# Side-chain replacements in a minibinder against a Maribacter DjlA domain protein

The target is a co-chaperone DjlA N-terminal domain-containing protein from Maribacter: MNFEISEKLAIVKVIDALIHADGIVHNGEIHAFGKLMKILDFDANFLIQARFLETEQSISMVRNFSQEKKDMLENLMAEMAKADGFVHQKEIDMMENVLSAIKLQMHSSV

The starting binder has 71 residues: SEALKRIEELVRKLDEAERTGSSPEVIRDIIRQFAEILDEAMDEDDDEAFYMALWIILDPPGFLEAWRKQQ

The two are predicted to dock like this:
């Protein structure tokens, strides 16, 4: 599964917005994000550049992903939720907004 | 390790820049230097330096708070 540069930036922006949703960045989220960087083979410049993007622009990009790519993103978001034990409503709300925008279902499995 | 020594030096610079209210350009330059360390650590499979630099880039205030408590 191959991602274009713009797709990698959109993924990084969406995940960055998710981990900052409640203003607290947890160690589990940092570890999951580091695994993402290694799997997608992107460098730190992608992380820095993604922070200058708008979240809605990145959600629009993710909305157009193939189902295979959307499934990968959903699995990553689930791993992040498991790692820090999402009990914060702001993080749950942000995750539901992202999944709804990309037409993924996450209702009863969280 | 050499990467961890570089990280320690840059953390002290970041802490000083934040405490003295340095310009956004100074802060961004320090963060870019952490990005260089992160990329080198990834290439060398130095997980300790990699995840430390990543934490700093993702959440500079949270890292500094934790680091200050250990000084």
């Amino acid at each position: 599964m191959n991602f274009e540069i713009s797709e990698k930036l959109a993924i990084v922006k969406v995940i960055d917005a998710l981990i900052h949703a409640d203003g607290i960045v947890h160690n589990g989220e940092i570890h999951a994000f580091g695994k993402l960087m290694k799997i997608l083979d992107f460098d730190a410049n992608f992380l820095i550049q993604a922070r200058f993007l708008e979240t809605e622009q990145s959600i629009s990009m993710v909305r157009n992903f193939s189902q295979e790519k959307k499934d990968m993103l959903e699995n990553l978001m689930a791993e992040m939720a498991k790692a820090d034990g999402f009990v914060h409503q702001k993080e749950i709300d942000m995750m539901e907004n992202v999944l709804s925008a990309i037409k993924l279902q996450m209702h009863s499995s969280v | 390790s050499e990467a961890l020594k570089r990280i320690e030096e840059l953390v002290r610079k970041l802490d000083e820049a934040e405490r003295t209210g340095s310009s956004p350009e100074v802060i961004r330059d320090i963060i870019r230097q952490f990005a260089e360390i992160l990329d080198e650590a990834m290439d060398e499979d130095d997980d300790e330096a990699f995840y430390m630099a990543l934490w700093i880039i993702l959440d500079p205030p949270g890292f500094l708070e934790a680091w200050r408590k250990q000084q």

The site is mostly helical. Target Ile30, Phe33, Met37 and Leu47 form a hydrophobic patch facing binder helix 3, while helix 2 lies near target Lys38, Asp43 and Ala44. All structures and outcomes here are computed predictions, with nothing measured. Each candidate is compared with the parent sequence, meaning the best design so far.

## A35G and L54F

A35G and L54F modify the binder, and its predicted affinity falls sharply. Binder Ala35 only grazes the site, whereas Leu54 sits against target Ile30, Phe33 and Met37. No reliable pose emerges, possibly because phenylalanine crowds that patch.

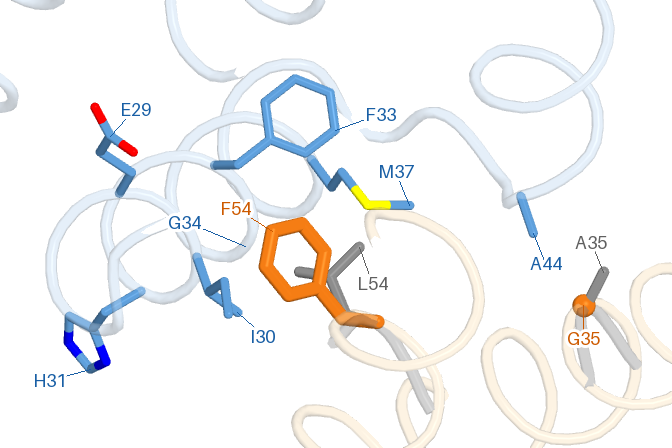
L54F and A35G overlaid on the parent pose near target Phe33 and Ala44, with old side chains gray, new ones orange and target residues blue. Dashes in these pictures mark polar contacts in a single prediction; the discussion ignores those that don't recur across predictions.

## Y51A and L58V

Status of Y51A and L58V: predicted affinity is greatly diminished. Binder Tyr51 covers target His31 and Gly34, and Leu58 reaches target Ile30, Phe33 and Leu47. Shortening both probably sacrifices packing, though the variant's placement is uncertain.

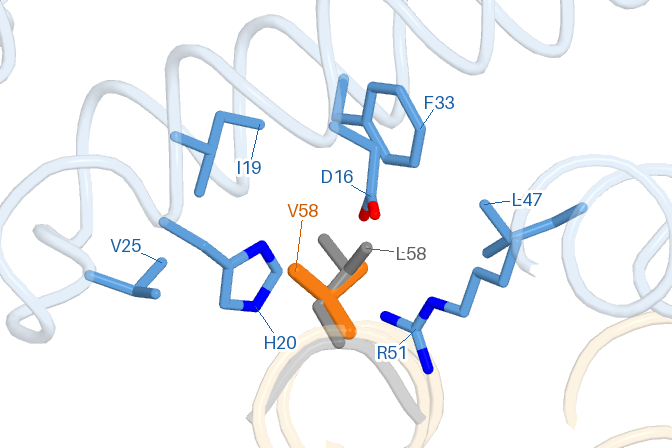
L58V near target Phe33 and Leu47.

## D39K, Y51M and D59E

Predicted binding after D39K, Y51M and D59E is far weaker. Lysine could relieve repulsion between binder Asp39 and target Asp43, but the binder also loses its Tyr51 ring and alters the loop touching target Val25. Without a dependable pose, the cause stays open.

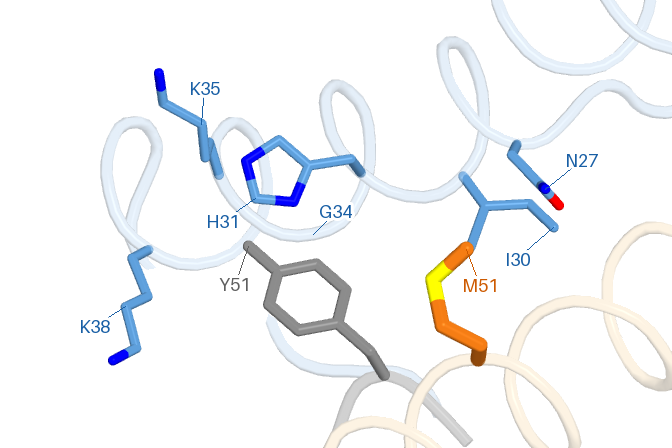
Y51M near target His31 and Gly34.

## L54Q and L58F

With L54Q and L58F, modelled affinity drops steeply. Both binder leucines rest on target Ile30 and Phe33. Adding a polar amide and a bulky ring there may explain why no convincing complex forms.

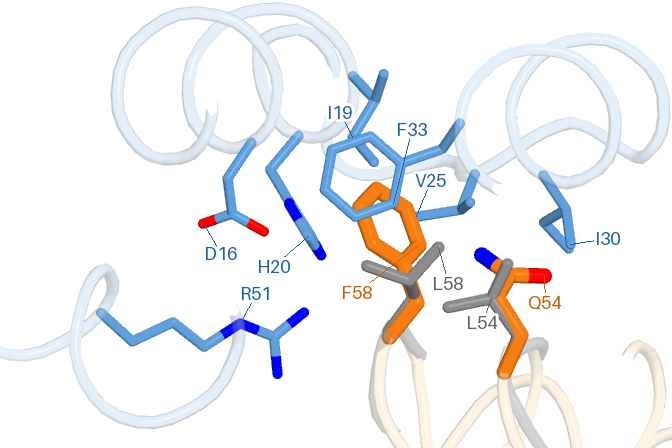
L54Q and L58F overlaid on the parent pose near target Ile30 and Phe33.

## Y51S and L58V

Y51S and L58V leave predicted affinity far below the parent sequence's. Serine, like alanine, probably cannot replace a ring against target His31, but both poorly placed variants share Val58, which could itself be responsible.

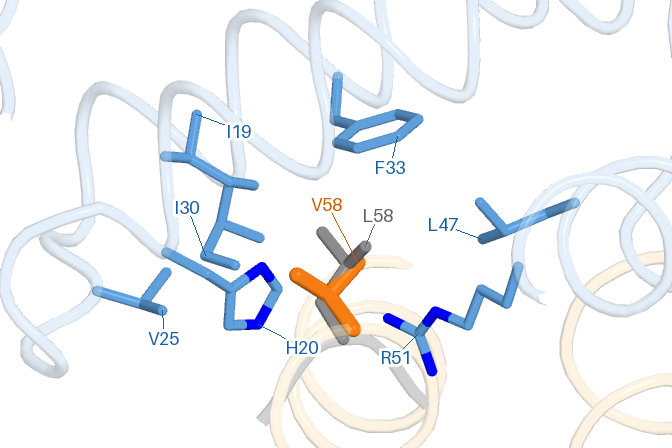
L58V near target Ile30 and Phe33.

## A35L and L58K

Binding after A35L and L58K is expected to be much weaker. The pose is unresolved, but lysine would bring charge to the hydrophobic patch, and leucine would add bulk beside target Ala44.

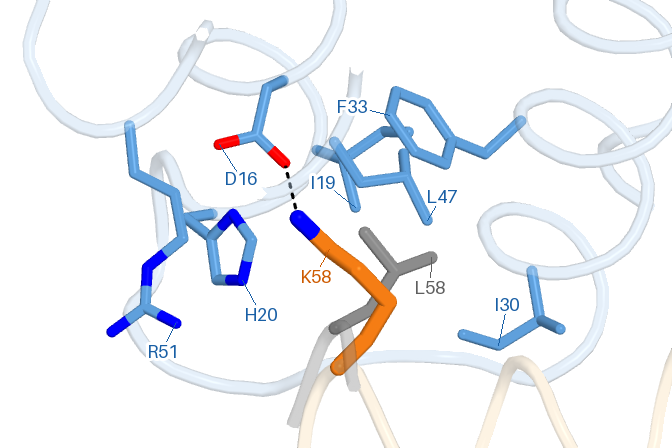
L58K near target Phe33 and Arg51.

## F50I and L58S

F50I and L58S send computed affinity sharply down. Binder Phe50 spans target Gly34, Met37 and Lys38. Removing that ring along with the binder's Leu58 side chain plausibly leaves too little nonpolar surface to settle on a pose.

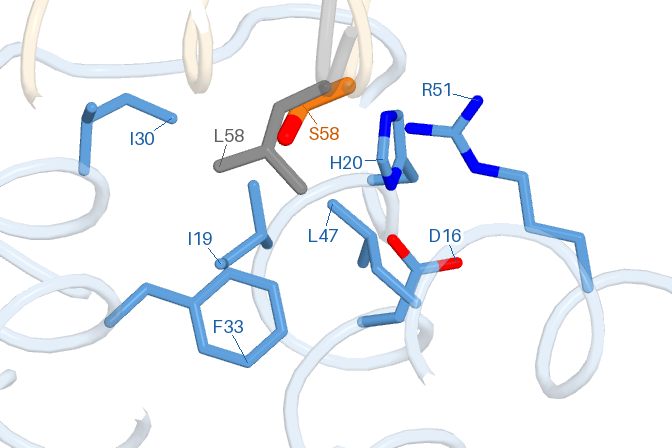
L58S near target Ile30 and Leu47.

## R28L, A35G and I57V

Status of R28L, A35G and I57V: predicted affinity improves, and all three enter the parent sequence. Binder Val57 keeps isoleucine's contact with target Leu47 and its backbone hydrogen bond to target Arg51. Binder Gly35 skims target Ala44, position 28 has no steady partner before or after, and binder Leu54 loses target Met37. These contacts do not explain the gain.

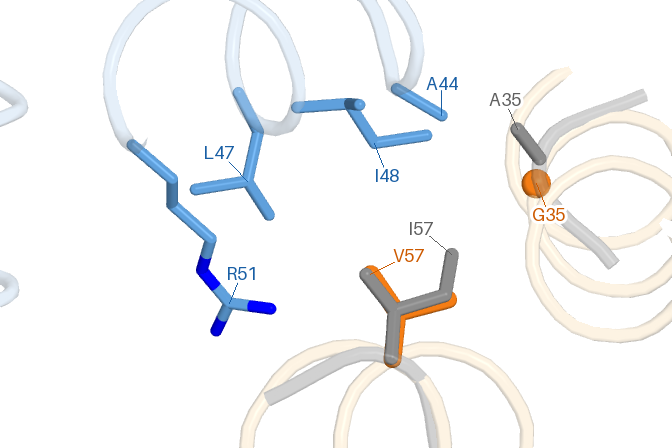
I57V and A35G near target Ala44, Leu47 and Arg51.

## L38I, F50S and D59A

Modelled binding after L38I, F50S and D59A is far weaker, with no trustworthy pose. Binder Leu38 and Phe50 both lean on target Met37, so reshaping one and shrinking the other may undo that packing. Alanine also trims the loop beside target Val25.

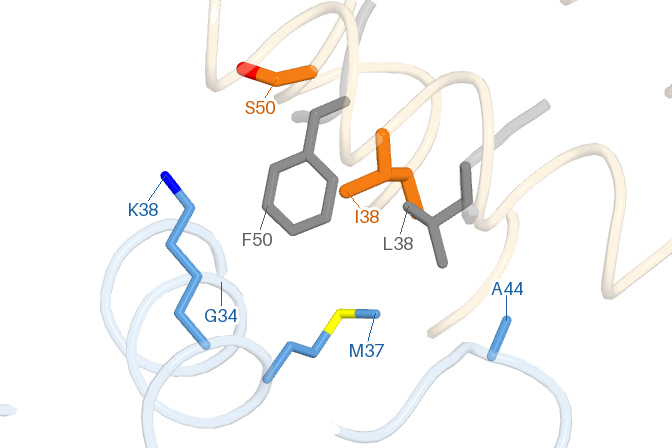
L38I and F50S near target Met37 and Lys38.

## M42R and E65R

With M42R and E65R, predicted affinity rises, and both are carried forward. Binder Arg42 retains methionine's contact with target Lys38, adding a salt bridge to target Asp41 and a hydrogen bond to the backbone of target Phe42. These may outweigh two losses: binder Asp47's salt bridge to target Lys38 and binder Phe50's contact with target Met37. Position 65, on helix 4, makes no steady contact, though its contribution is not isolated.

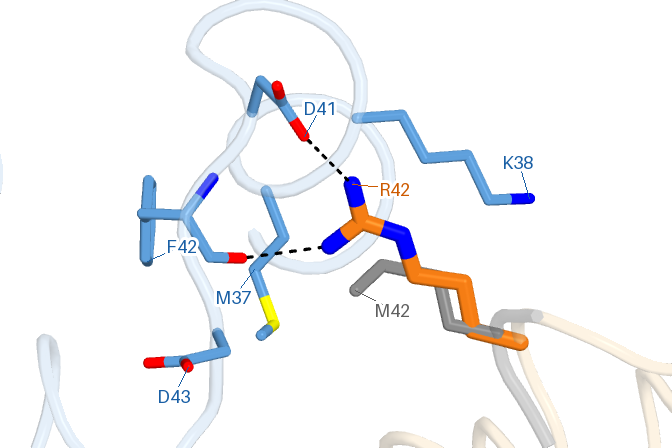
M42R near target Lys38, Asp41 and Phe42.

## D47S and L54E

D47S and L54E leave computed affinity greatly reduced. Serine gives up only a faint contact with target Lys38. Binder Glu54 keeps target Ile30 but loses Phe33, and binder Leu58 loses target Ile19 and Leu47, suggesting that a carboxylate unsettles the hydrophobic cluster.

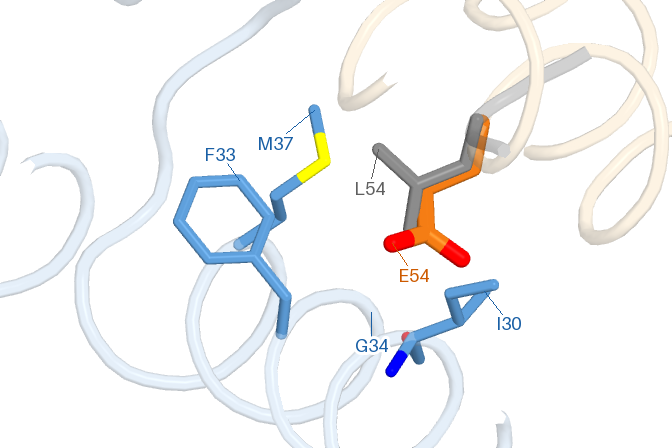
L54E near target Ile30 and Phe33.

## Y51N and D59V

Predicted binding after Y51N and D59V is much weaker, and the binder's placement is unclear. Asparagine probably cannot cover target Ile30 and His31 as tyrosine does, although the change beside target Val25 may also matter.

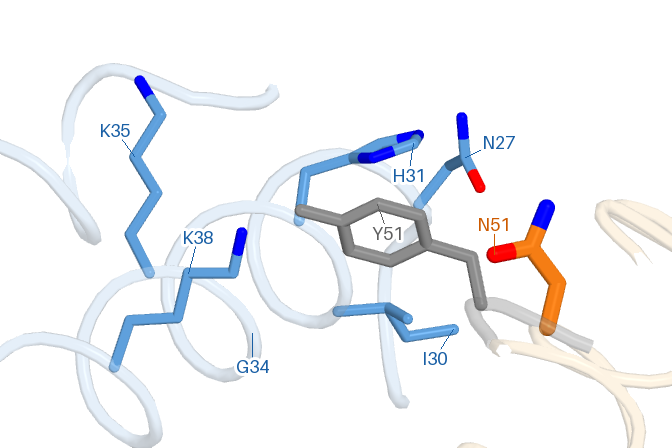
Y51N near target Ile30 and His31.

## G35Y and F50L

G35Y and F50L bring a large fall in modelled affinity. Where glycine offers little, binder Tyr35 meets target Ala44 and Ile48 and hydrogen-bonds to target Arg51. However, binder Leu50 only brushes the target, and binder Leu58 loses target Leu47 and its backbone bond to target Arg51. The new contacts seem to come at the expense of helix 3.

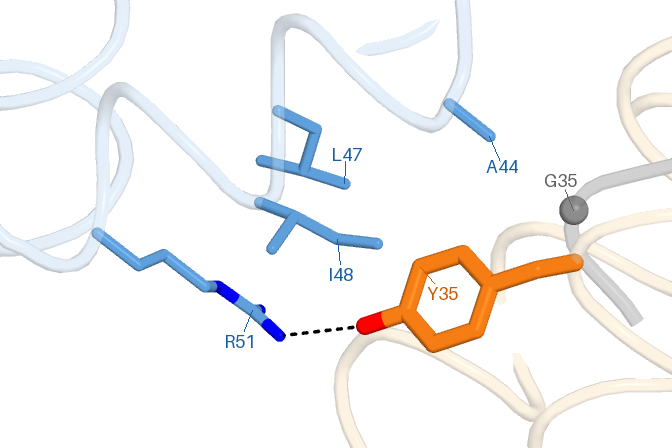
G35Y near target Ala44, Ile48 and Arg51.

## R32Q, Y51E and L58A

Status of R32Q, Y51E and L58A: predicted affinity is far lower. Binder Gln32 loosens contact with target Ile48, and binder Glu51 trades ring packing for a hydrogen bond to target His31. Binder Ala58 keeps its backbone bonds to target His20 and Arg51 but loses target Ile19, Ile30 and Leu47. Hydrogen bonds apparently cannot make up for the missing nonpolar surface.

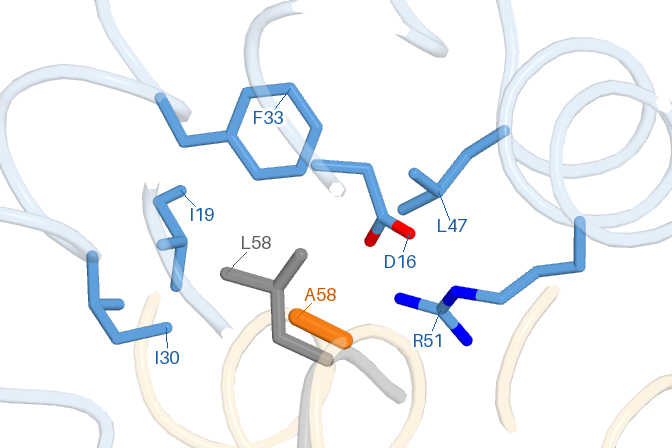
L58A near target Ile19, Ile30 and Phe33.

## R32Q and D39S

Predicted binding after R32Q and D39S is stronger, and both join the parent sequence. Serine removes a negative charge beside target Asp43, plausibly worth the lost hydrogen bond to target Ala44's backbone. As binder Gln32 eases off target Ile48, binder Leu28 settles against it. Binder Val57 also gains target Ala44, while binder Leu58 loses target Leu47. Neither replacement can be credited alone, but R32Q now looks an unlikely cause of the previous candidate's drop.

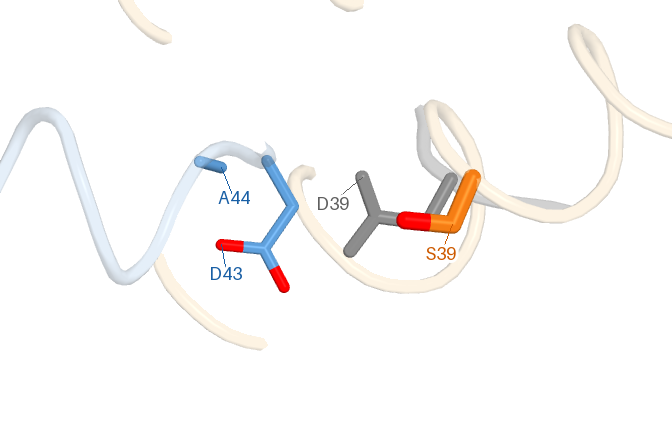
D39S near target Asp43 and Ala44.

## L38S and R42Y

With L38S and R42Y, computed affinity falls. Serine loses leucine's contact with target Met37. Tyrosine lies against target Lys38 but lacks arginine's links to target Asp41 and Phe42, so lost packing and lost charge pairing may both contribute.

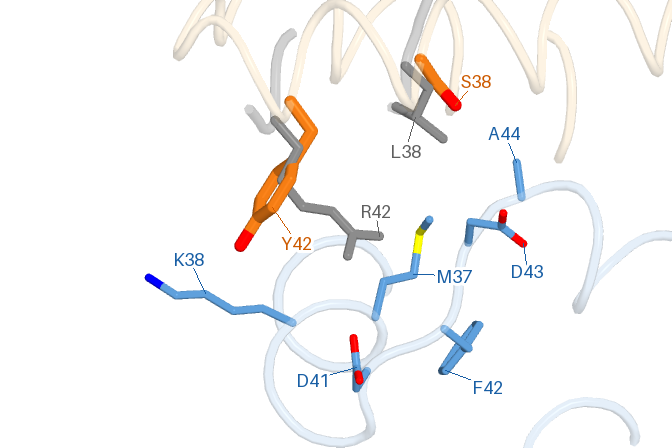
R42Y and L38S near target Met37, Lys38 and Asp41.

## R42G and L58F

R42G and L58F put predicted affinity far below the parent sequence's, without a reliable pose. Glycine cannot form the salt bridge to target Asp41, and phenylalanine may fit poorly among target Ile19, Ile30 and Phe33.

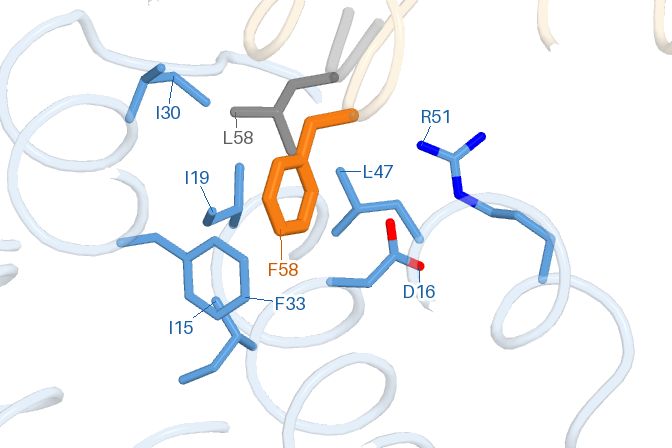
L58F near target Ile19, Ile30 and Phe33.

## R42H, Y51H and L58Q

Binding after R42H, Y51H and L58Q is expected to be far weaker. No clear complex emerges. Histidine is a shorter, mostly neutral partner for target Asp41 and a smaller ring against target His31, while glutamine would bring polarity to the hydrophobic patch.

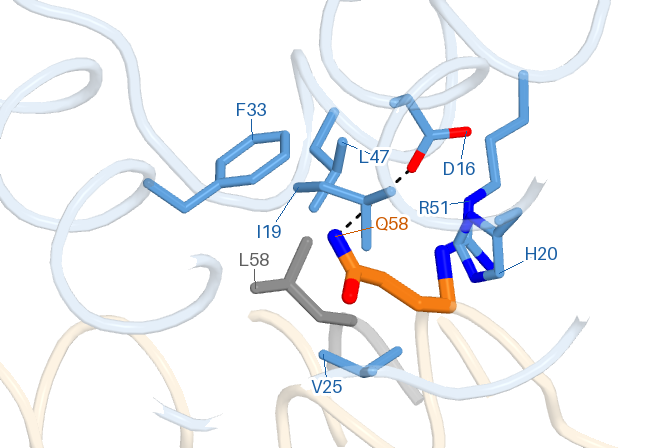
L58Q near target Ile19 and Phe33.

## G35I, S39V and L54W

G35I, S39V and L54W lower modelled affinity sharply. Binder Gly35 and Ser39 just skim target Ala44 and Asp43, and binder Leu54 already meets the hydrophobic patch. Enlarging all three may cause crowding, though the pose is too uncertain to tell.

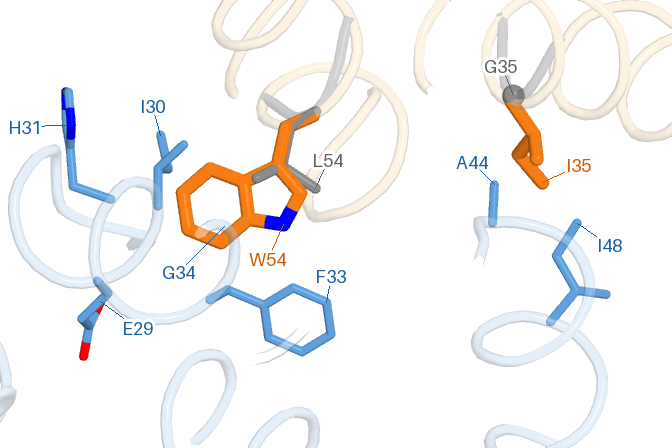
L54W and G35I overlaid on the parent pose near target Phe33 and Ala44.

## The resulting design and what the target favors

The best design carries R28L, R32Q, A35G, D39S, M42R, I57V and E65R, and is predicted to bind far better than the start: SEALKRIEELVRKLDEAERTGSSPEVILDIIQQFGEILSEARDEDDDEAFYMALWIVLDPPGFLRAWRKQQ

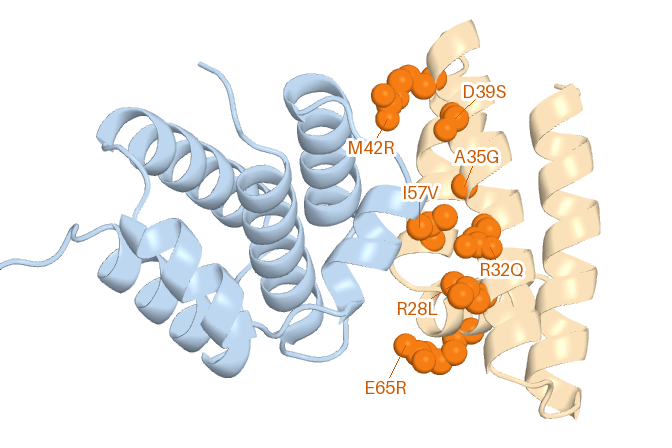
The final complex, with the target pale blue, the binder pale orange and changed side chains as orange spheres.

The predictions favor a hydrophobic face on helix 3. Binder Leu54 and Leu58 cover target Ile30 and Phe33, flanked by the binder's aromatic Phe50, Tyr51 and Trp55. The backbone at the end of that helix hydrogen-bonds to target His20 and Arg51.

On helix 2, they favor matching the target's charges, with arginine at 42 for target Asp41 and a small neutral residue at 39 beside target Asp43. Leucines at 28 and 38 supply packing against target Ile48 and Met37.

They disfavor charged, polar, smaller or aromatic replacements for binder Leu58, polar or bulky ones for Leu54, loss of Phe50 or Tyr51, and large side chains at 35. Because every candidate combines replacements, these preferences for single positions remain inferences.